# Fitting a minibinder to a strand and helix of LAMTOR3

One leucine of the target, Ragulator complex protein LAMTOR3 from Amphipoda, sat in the loop joining a helix to a strand, where side chains from distant parts of the binder converged. The 89-residue minibinder paired its fourth strand with that strand and laid its third helix against that helix. All structures and binding outcomes here were computed, and none was measured.

Target sequence: MSMRKYVQSLLDNTPGLLAIVITDKDGVLILKVCSKDNPELSQRSSYVAPFASASDQASKLGLGRNQTIVCLYDKFQVVSMNKGNVHMHFVGVATGNTGDFLTMDSQLEPIMPSLEELVNVVRSQGDVL

Starting binder: MLRALIEFFPPDSEYYVATRDEDEAQRFTQADLLRLIDEDPDNILGVPVREKGSPTNKIIFALSDSLLDADPVLEFQLRVLRQFARALQ

Modelled complex:
Amino acid sequence: MSMRKYVQSLLDNTPGLLAIVITDKDGVLILKVCSKDNPELSQRSSYVAPFASASDQASKLGLGRNQTIVCLYDKFQVVSMNKGNVHMHFVGVATGNTGDFLTMDSQLEPIMPSLEELVNVVRSQGDVL
Amino acid sequence: MLRALIEFFPPDSEYYVATRDEDEAQRFTQADLLRLIDEDPDNILGVPVREKGSPTNKIIFALSDSLLDADPVLEFQLRVLRQFARALQ
């Protein structure tokens, strides 16, 4: 089963989830899957782009490292996570079960080796510096 | 949505609550936070949560759909994080 097909199936089987976006730690897109009912407003870059900076500052509070940020908007919610060498973003409707989204990283565990390998390939292509 | 999310965490989790009315976040028990959510949910800007014994934290932000771009969202989040930093000094 392809990694994209696995992640798409996970999204399709999670009520209220509209998108799963996986990036490297610099925000470079690795994988994105969407629901067929993915409204345009759920696709704002503001849902994903701030996470790296906000998470870094949240790690400086003296409450340990930041693992998760939950952004509750009026119509949508975004659960963003650090896992391994990636950032994961789960975009859902506001009425979705946030607890389900908070535990989604465990359901991605089976593909983490393949995902981390893909990240290393992407980084080596961009790591001319 | 916020109430159900707070009930997801263990009852002995640490909560710091940033509100619109204060410059400094305040420490809450789960029971007091749930009461605040019931009484004045629009006053809550963000809630760091650290489960007992956890080496990591989670942070909840209450945002507006009117924040359309990444820079205003980040500015809001950093302002709220500043309230937490003041409380934890």
């Amino acid at each position: 089963m392809s990694m994209r097909k696995y992640v798409q199936s996970l999204l399709d089987n999670t009520p209220g989830l509209l998108a799963i976006v996986i990036t490297d730690k610099d925000g470079v897109l690795i994988l994105k899957v969407c629901s067929k009912d993915n409204p345009e407003l759920s696709q704002r870059s503001s849902y994903v782009a701030p996470f790296a900076s906000a998470s870094d500052q949240a790690s400086k509070l003296g409450l340990g490292r930041n693992q998760t940020i939950v952004c509750l908007y009026d119509k949508f919610q975004v659960v963003s996570m650090n896992k391994g060498n990636v950032h994961m973003h789960f975009v859902g409707v506001a009425t979705g079960n946030t607890g389900d989204f908070l535990t989604m990283d465990s359901q991605l565990e089976p593909i983490m080796p393949s995902l981390e390998e893909l990240v290393n390939v992407v980084r080596s292509q961009g790591d001319v510096l | 949505m916020l109430r159900a999310l707070i009930e997801f965490f263990p009852p002995d989790s640490e909560y710091y609550v940033a509100t619109r009315d204060e410059d400094e976040a305040q420490r809450f028990t789960q029971a007091d936070l749930l009461r605040l959510i019931d009484e004045d949910p629009d006053n809550i800007l963000g809630v760091p949560v650290r489960e007992k014994g956890s080496p990591t934290n989670k942070i909840i932000f209450a945002l507006s759909d009117s924040l359309l771009d990444a820079d205003p969202v980040l500015e809001f989040q950093l302002r709220v994080l500043r309230q937490f930093a003041r409380a934890l000094q």

Each round applied two binder substitutions to the baseline, the best design up to that point.

## The paired strands and the helices beside them

Round 1 combined L68V, at a loop residue that grazed target R44 and S46, with L74Y, where helix 3 lay against target P50, S53 and A54. The pair left an about equally good predicted binder, and the baseline stood. Valine rested on target R44 and tyrosine kept the leucine's partners, suggesting room for a ring at position 74.

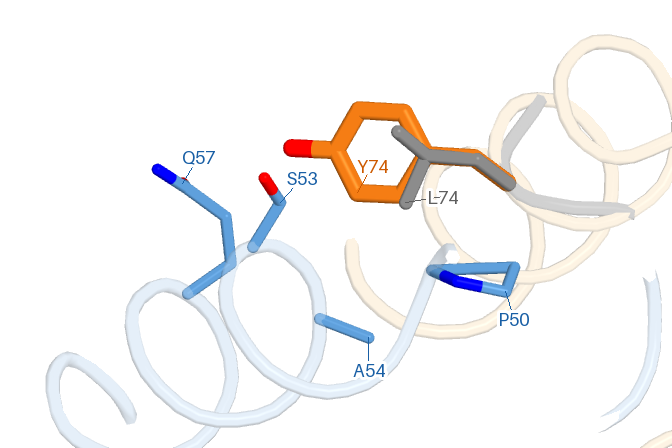
L74Y beside target P50, S53, A54 and Q57, with the old side chain gray, the new one orange and target residues blue. Dashes in these pictures mark polar contacts in a single prediction; the text follows the consensus of the predictions, so the two can differ.

Round 2 made T56R and K58R in strand 4, where threonine had touched target R65 and Q67, and lysine target T68 and L102. Scoring suggested far poorer binding, and both were discarded. Binder R56 only brushed target Q67, binder R58 lost target L102, and binder P55 lost its backbone hydrogen bond to target R65. Added bulk and charge near that arginine may have disturbed the pairing.

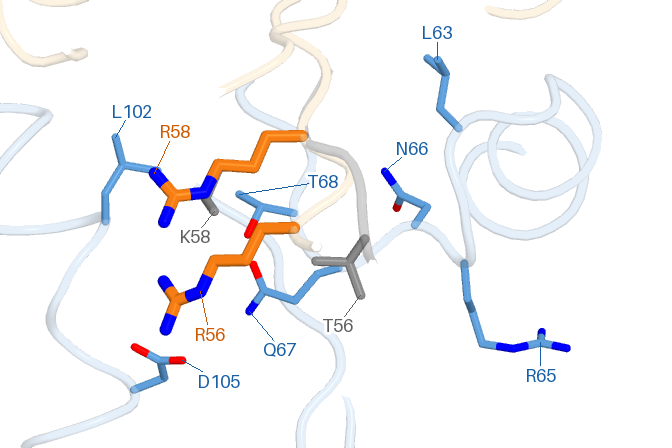
T56R and K58R near target R65, Q67, T68 and L102.

Round 3 paired I59L in strand 4 with Q77D in helix 3. Isoleucine had touched target A58 and made backbone bonds to T68 and V70, while glutamine had met target A54. Following these substitutions, predicted binding was reduced, so the baseline remained. The backbone bonds survived, but both packing contacts disappeared, suggesting that side-chain fit mattered alongside strand pairing.

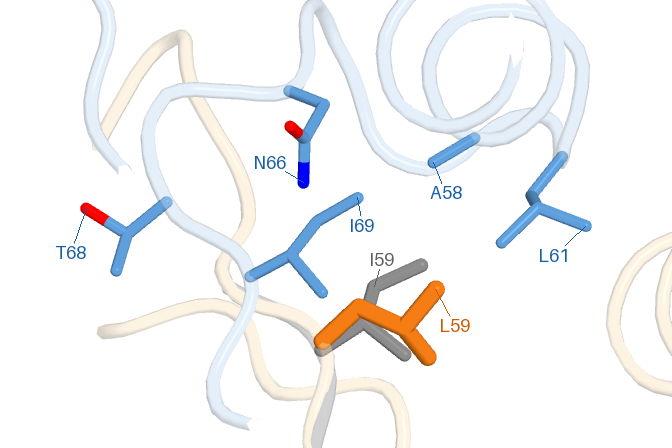
I59L among target A58, L61, T68 and I69.

Round 4 introduced N57T and V73W. The strand 4 asparagine had hydrogen-bonded to the target backbone at A58, L63 (the loop leucine) and G64, and the helix 3 valine had touched target P50. Incorporating the pair was predicted to reduce affinity sharply, and it was dropped. Tryptophan gained target Y47, C71 and Y73, but threonine lost those hydrogen bonds, probably for lack of reach.

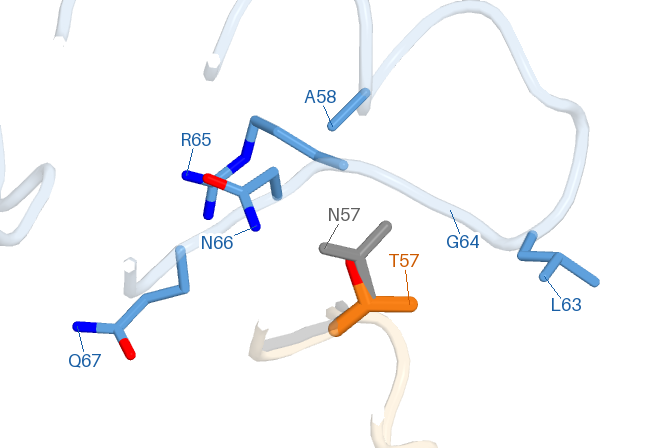
N57T beside target A58, L63, G64 and N66.

Round 5 placed I59E and F61Y in strand 4, where isoleucine had met target A58, and phenylalanine target I69 and C71. They left a much weaker predicted binder and were set aside. Glutamate retained the isoleucine's contacts, while tyrosine lost target C71. Putting a charge and a hydroxyl against a largely nonpolar surface probably carried a desolvation cost.

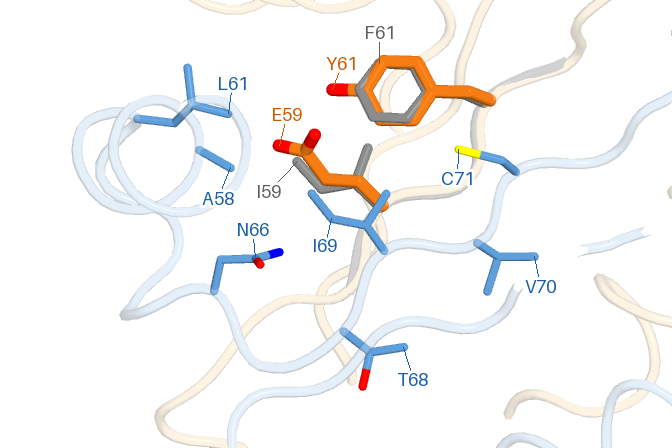
I59E and F61Y with target A58, I69, V70 and C71.

Round 6 tested L5Q in helix 1, which had touched target L72 and T98, and L81F in helix 3, which had touched target Q57 and A58. Scoring suggested essentially unchanged binding, and the baseline stayed. Glutamine added a hydrogen bond to target Q77, and phenylalanine added target A54 and L61. Binder L74 and Q77 lost target A54, perhaps offsetting these gains.

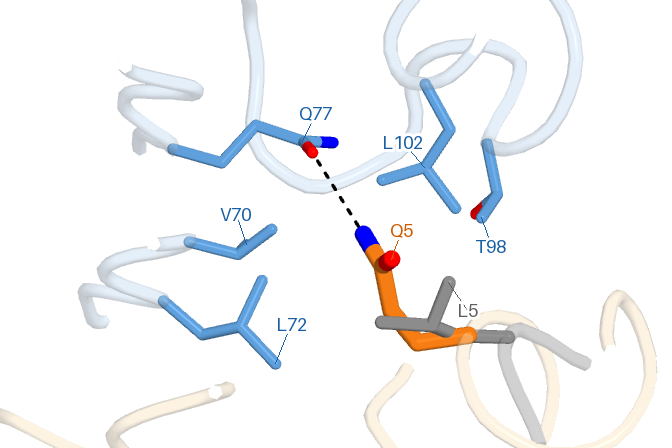
L5Q near target L72, Q77 and T98.

Round 7 joined F61L, at the ring lying on target I69 and C71, with L88E, where helix 3 had covered target L61 and L63. Following the change, modelled binding was reduced, and neither was kept. Position 61 lost target C71, and glutamate only skimmed target L61. Thinner hydrophobic packing at either site could have been responsible.

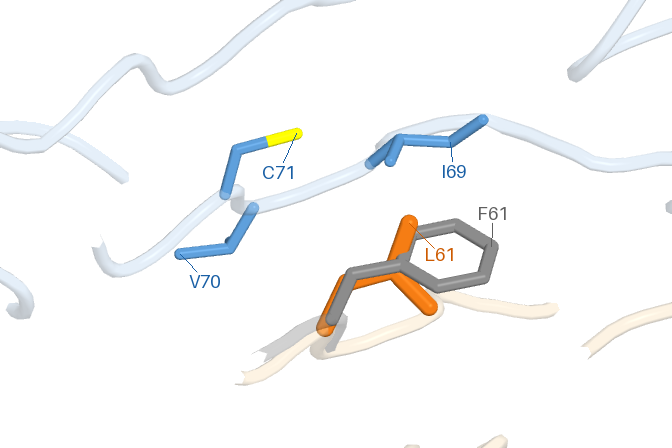
F61L against target I69, V70 and C71.

Round 8 tried I59W, at the contact with target A58, and L74I, at the contact with target P50, S53 and A54. Incorporating them was expected to lower affinity greatly, so the baseline held. Tryptophan added target L61, isoleucine shifted to target A49 and P50, and binder N57 lost its bond to target A58. The bulky indole may have displaced its neighbours.

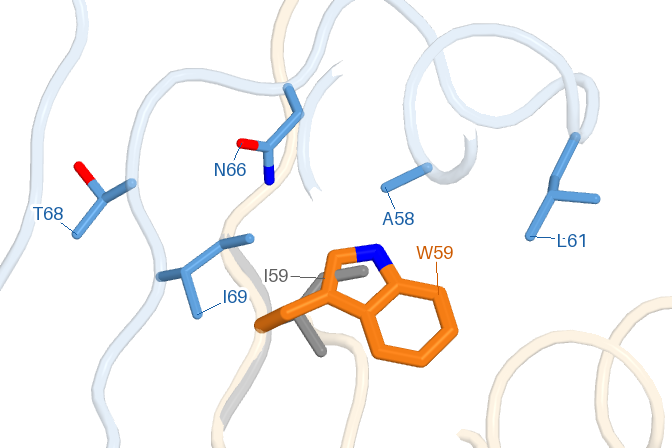
I59W among target A58, L61, N66 and I69.

## The binder's loops, N terminus and helix 3

Round 9 combined P55E, at a loop residue whose backbone bonded to target R65, with L81K, at the leucine resting on target Q57 and A58. The substitutions left a weaker predicted binder and were discarded. The backbone bond persisted, but lysine scarcely reached target Q57, and binder A70 and L74 lost target P50. A charge at position 81 may have loosened helix 3.

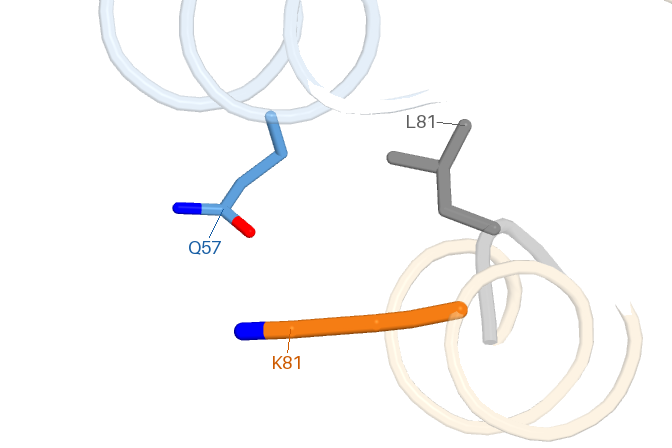
L81K near target Q57, with the old binder laid onto the new pose.

Round 10 made M1R, at the terminal residue touching target L72 and A94, and L68N, in the loop grazing target R44 and S46. Scoring suggested better binding, and this design became the baseline. Arginine kept the methionine's partners and added a hydrogen bond to the backbone of target Y73, while asparagine remained peripheral. The new bond was a plausible cause, although neither substitution was tested alone.

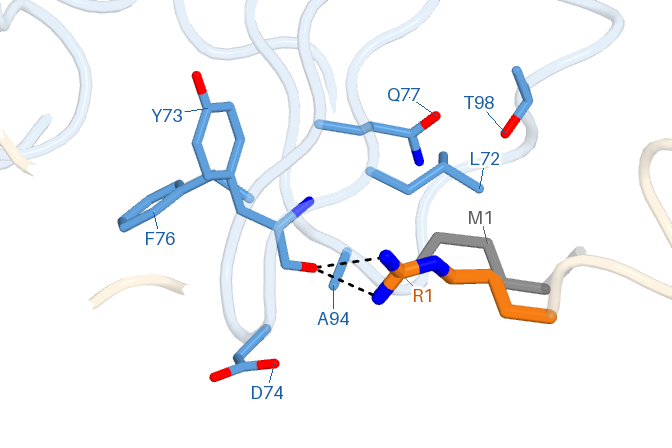
M1R with target L72, Y73 and A94.

Round 11 introduced P55Q, at the backbone link to target R65, and L81P, where leucine now touched target A54, Q57 and A58. Following the pair, predicted binding fell steeply, and both were dropped. Glutamine preserved the link, but proline made only glancing contact with target Q57 and L61. Lacking an amide hydrogen, proline probably also destabilized helix 3.

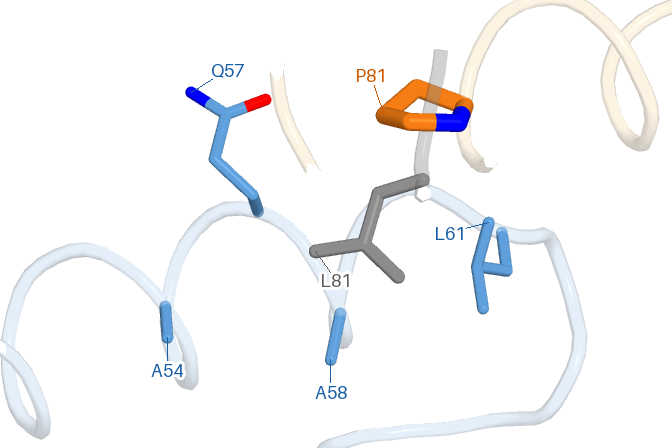
L81P facing target A54, Q57, A58 and L61.

## Strand 4 and its flanks

Round 12 altered strand 4 with N57H, at the asparagine bonded to target A58, L63 and G64, and L63I, at the binder leucine touching target C71 and Y73. Incorporating both was predicted to boost affinity, and they entered the baseline. Histidine lay against target A58 and bonded to the backbone of target L63, G64 and R65, while isoleucine kept the leucine's contacts. Better filling of the loop or isoleucine's preference for strands may have helped.

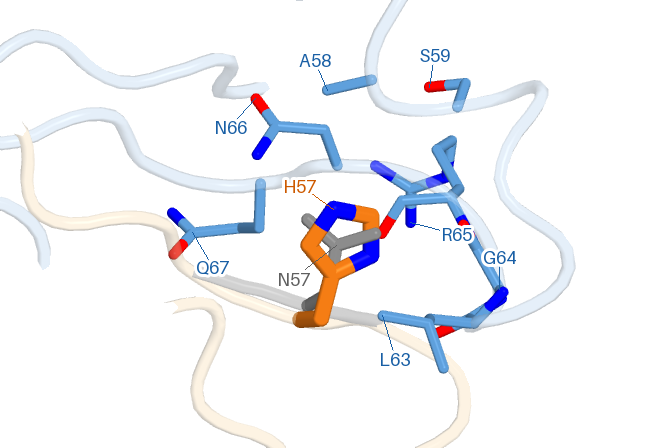
N57H beside target A58, L63, G64, R65 and N66.

Round 13 tested R1Y and L74W. Arginine had touched target L72 and A94 and bonded to Y73, and leucine had covered target P50, S53 and A54. The pair left a far weaker predicted binder and was rejected. Tryptophan kept the same partners, whereas tyrosine exchanged all of the arginine's for target T95. This pointed toward position 1, without excluding a cost from tryptophan's bulk.

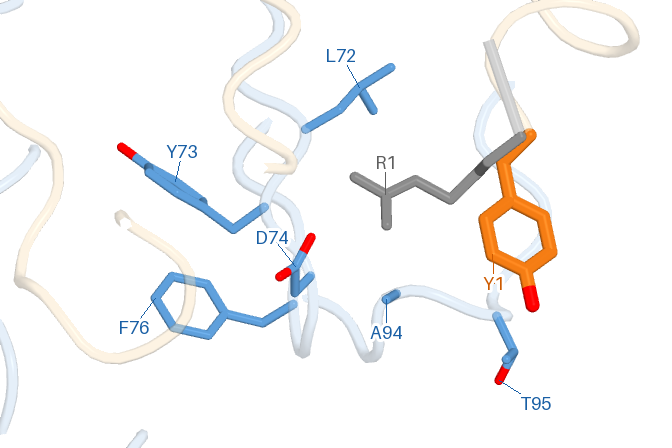
R1Y near target L72, Y73, A94 and T95.

Round 14 paired L2V, at a helix 1 residue now only brushing target L72, with I59M, at the residue backbone-bonded to target T68 and V70. Scoring suggested poorer binding, and the baseline stood. Contacts at both positions were unchanged and offered no explanation, although binder L5 moved from target L72 to V70.

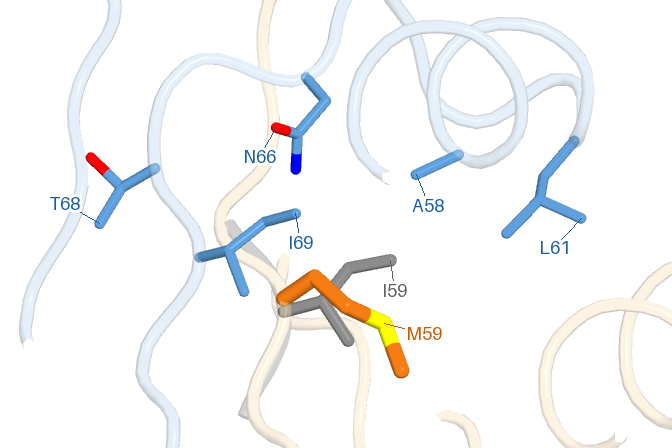
I59M among target A58, L61, T68 and I69.

Round 15 made L5I, where helix 1 met target L72 and T98, and I60F, where strand 4 met target V70 and L72. Following these substitutions, computed binding was reduced, and neither was retained. Position 5 kept its partners, while phenylalanine traded target L72 for L102. The ring may have fitted less well, or the β-branched isoleucine may have suited the helix poorly.

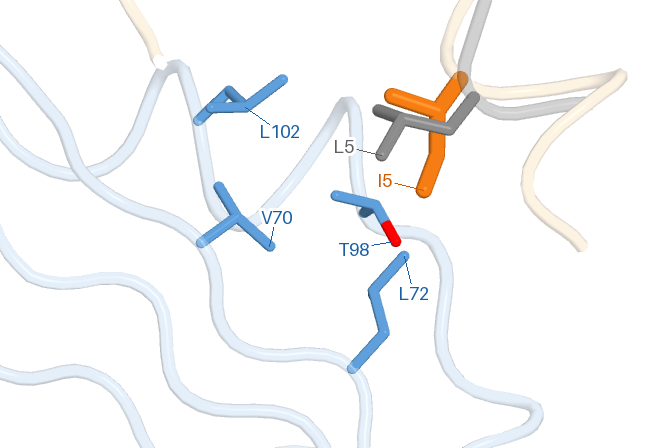
L5I with target V70, L72, T98 and L102.

Round 16 combined P48L, at a strand 3 residue touching target L63, with L81I, at the contact with target Q57 and A58. Incorporating them was expected to raise affinity, and both were carried forward. The new leucine stayed on target L63, and isoleucine added target A54 and L61. Phenylalanine had reached the same residues in round 6 without a net gain, so side-chain shape or P48L may have mattered.

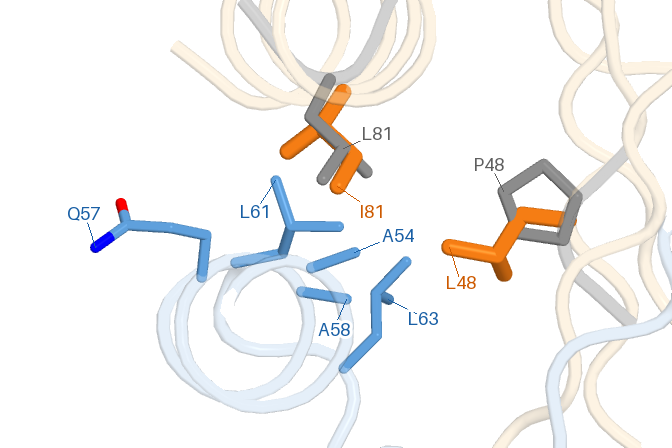
L81I and P48L against target A54, Q57, A58, L61 and L63.

Round 17 tried I60L, at the contact with target V70 and L72, and N68R, at the loop residue now resting on target R44. They left a predicted binder of about equal strength, and the baseline was kept. Leucine lost target L72, while arginine made a backbone hydrogen bond to target S46 but brought like charge near R44. These effects may have cancelled.

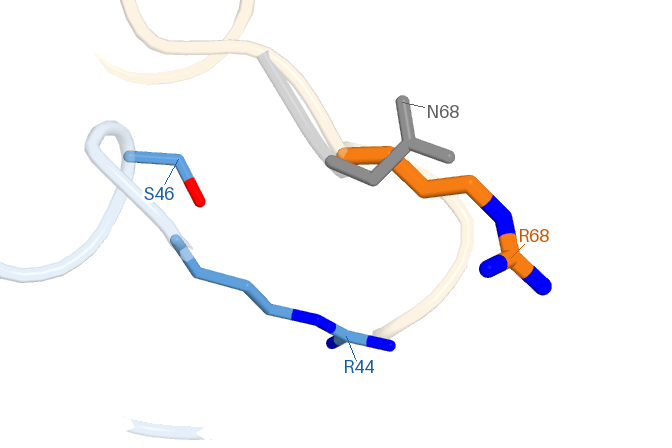
N68R beside target R44 and S46.

## The whole interface

The best design came from round 16 and carried M1R, P48L, N57H, L63I, L68N and L81I. It was predicted to bind far better than the start, with a confidently modelled interface.

Final binder: RLRALIEFFPPDSEYYVATRDEDEAQRFTQADLLRLIDEDPDNILGVLVREKGSPTHKIIFAISDSLNDADPVLEFQLRVIRQFARALQ

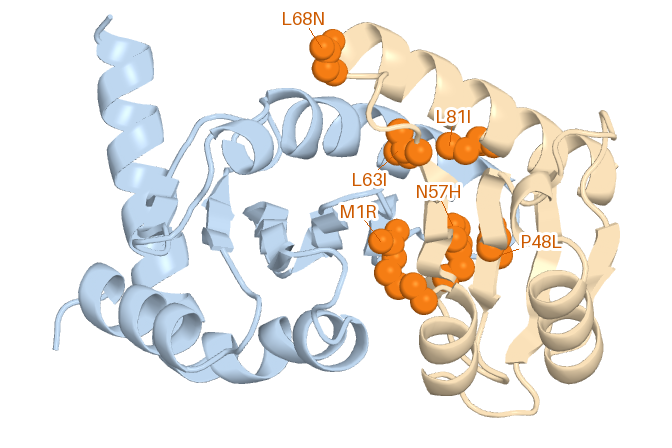
The final complex, with the target pale blue, the binder pale orange and side chains that differ from the start as orange spheres.

The predictions favored a binder whose strand 4 paired with the target backbone between R65 and L72. On that strand, they favored a polar side chain at 57 able to reach the target loop's backbone, as histidine and asparagine did, with isoleucine at 59, phenylalanine at 61 and aliphatic residues at 60 and 63. Around it, they favored arginine at 1 and hydrophobic residues at 48, 74, 81 and 88, covering the target's helix and its L63. Binder position 68 accepted varied chemistry.

The predictions disfavored designs with arginines at both 56 and 58, threonine at 57, any tested replacement at 59 or 61, phenylalanine at 60, tyrosine at 1, lysine or proline at 81, or glutamate at 88. Because substitutions came in pairs, each preference remained an inference. Overall, the models favored intact strand pairing, hydrogen bonds to the target backbone at both ends, and close, uncharged packing between them.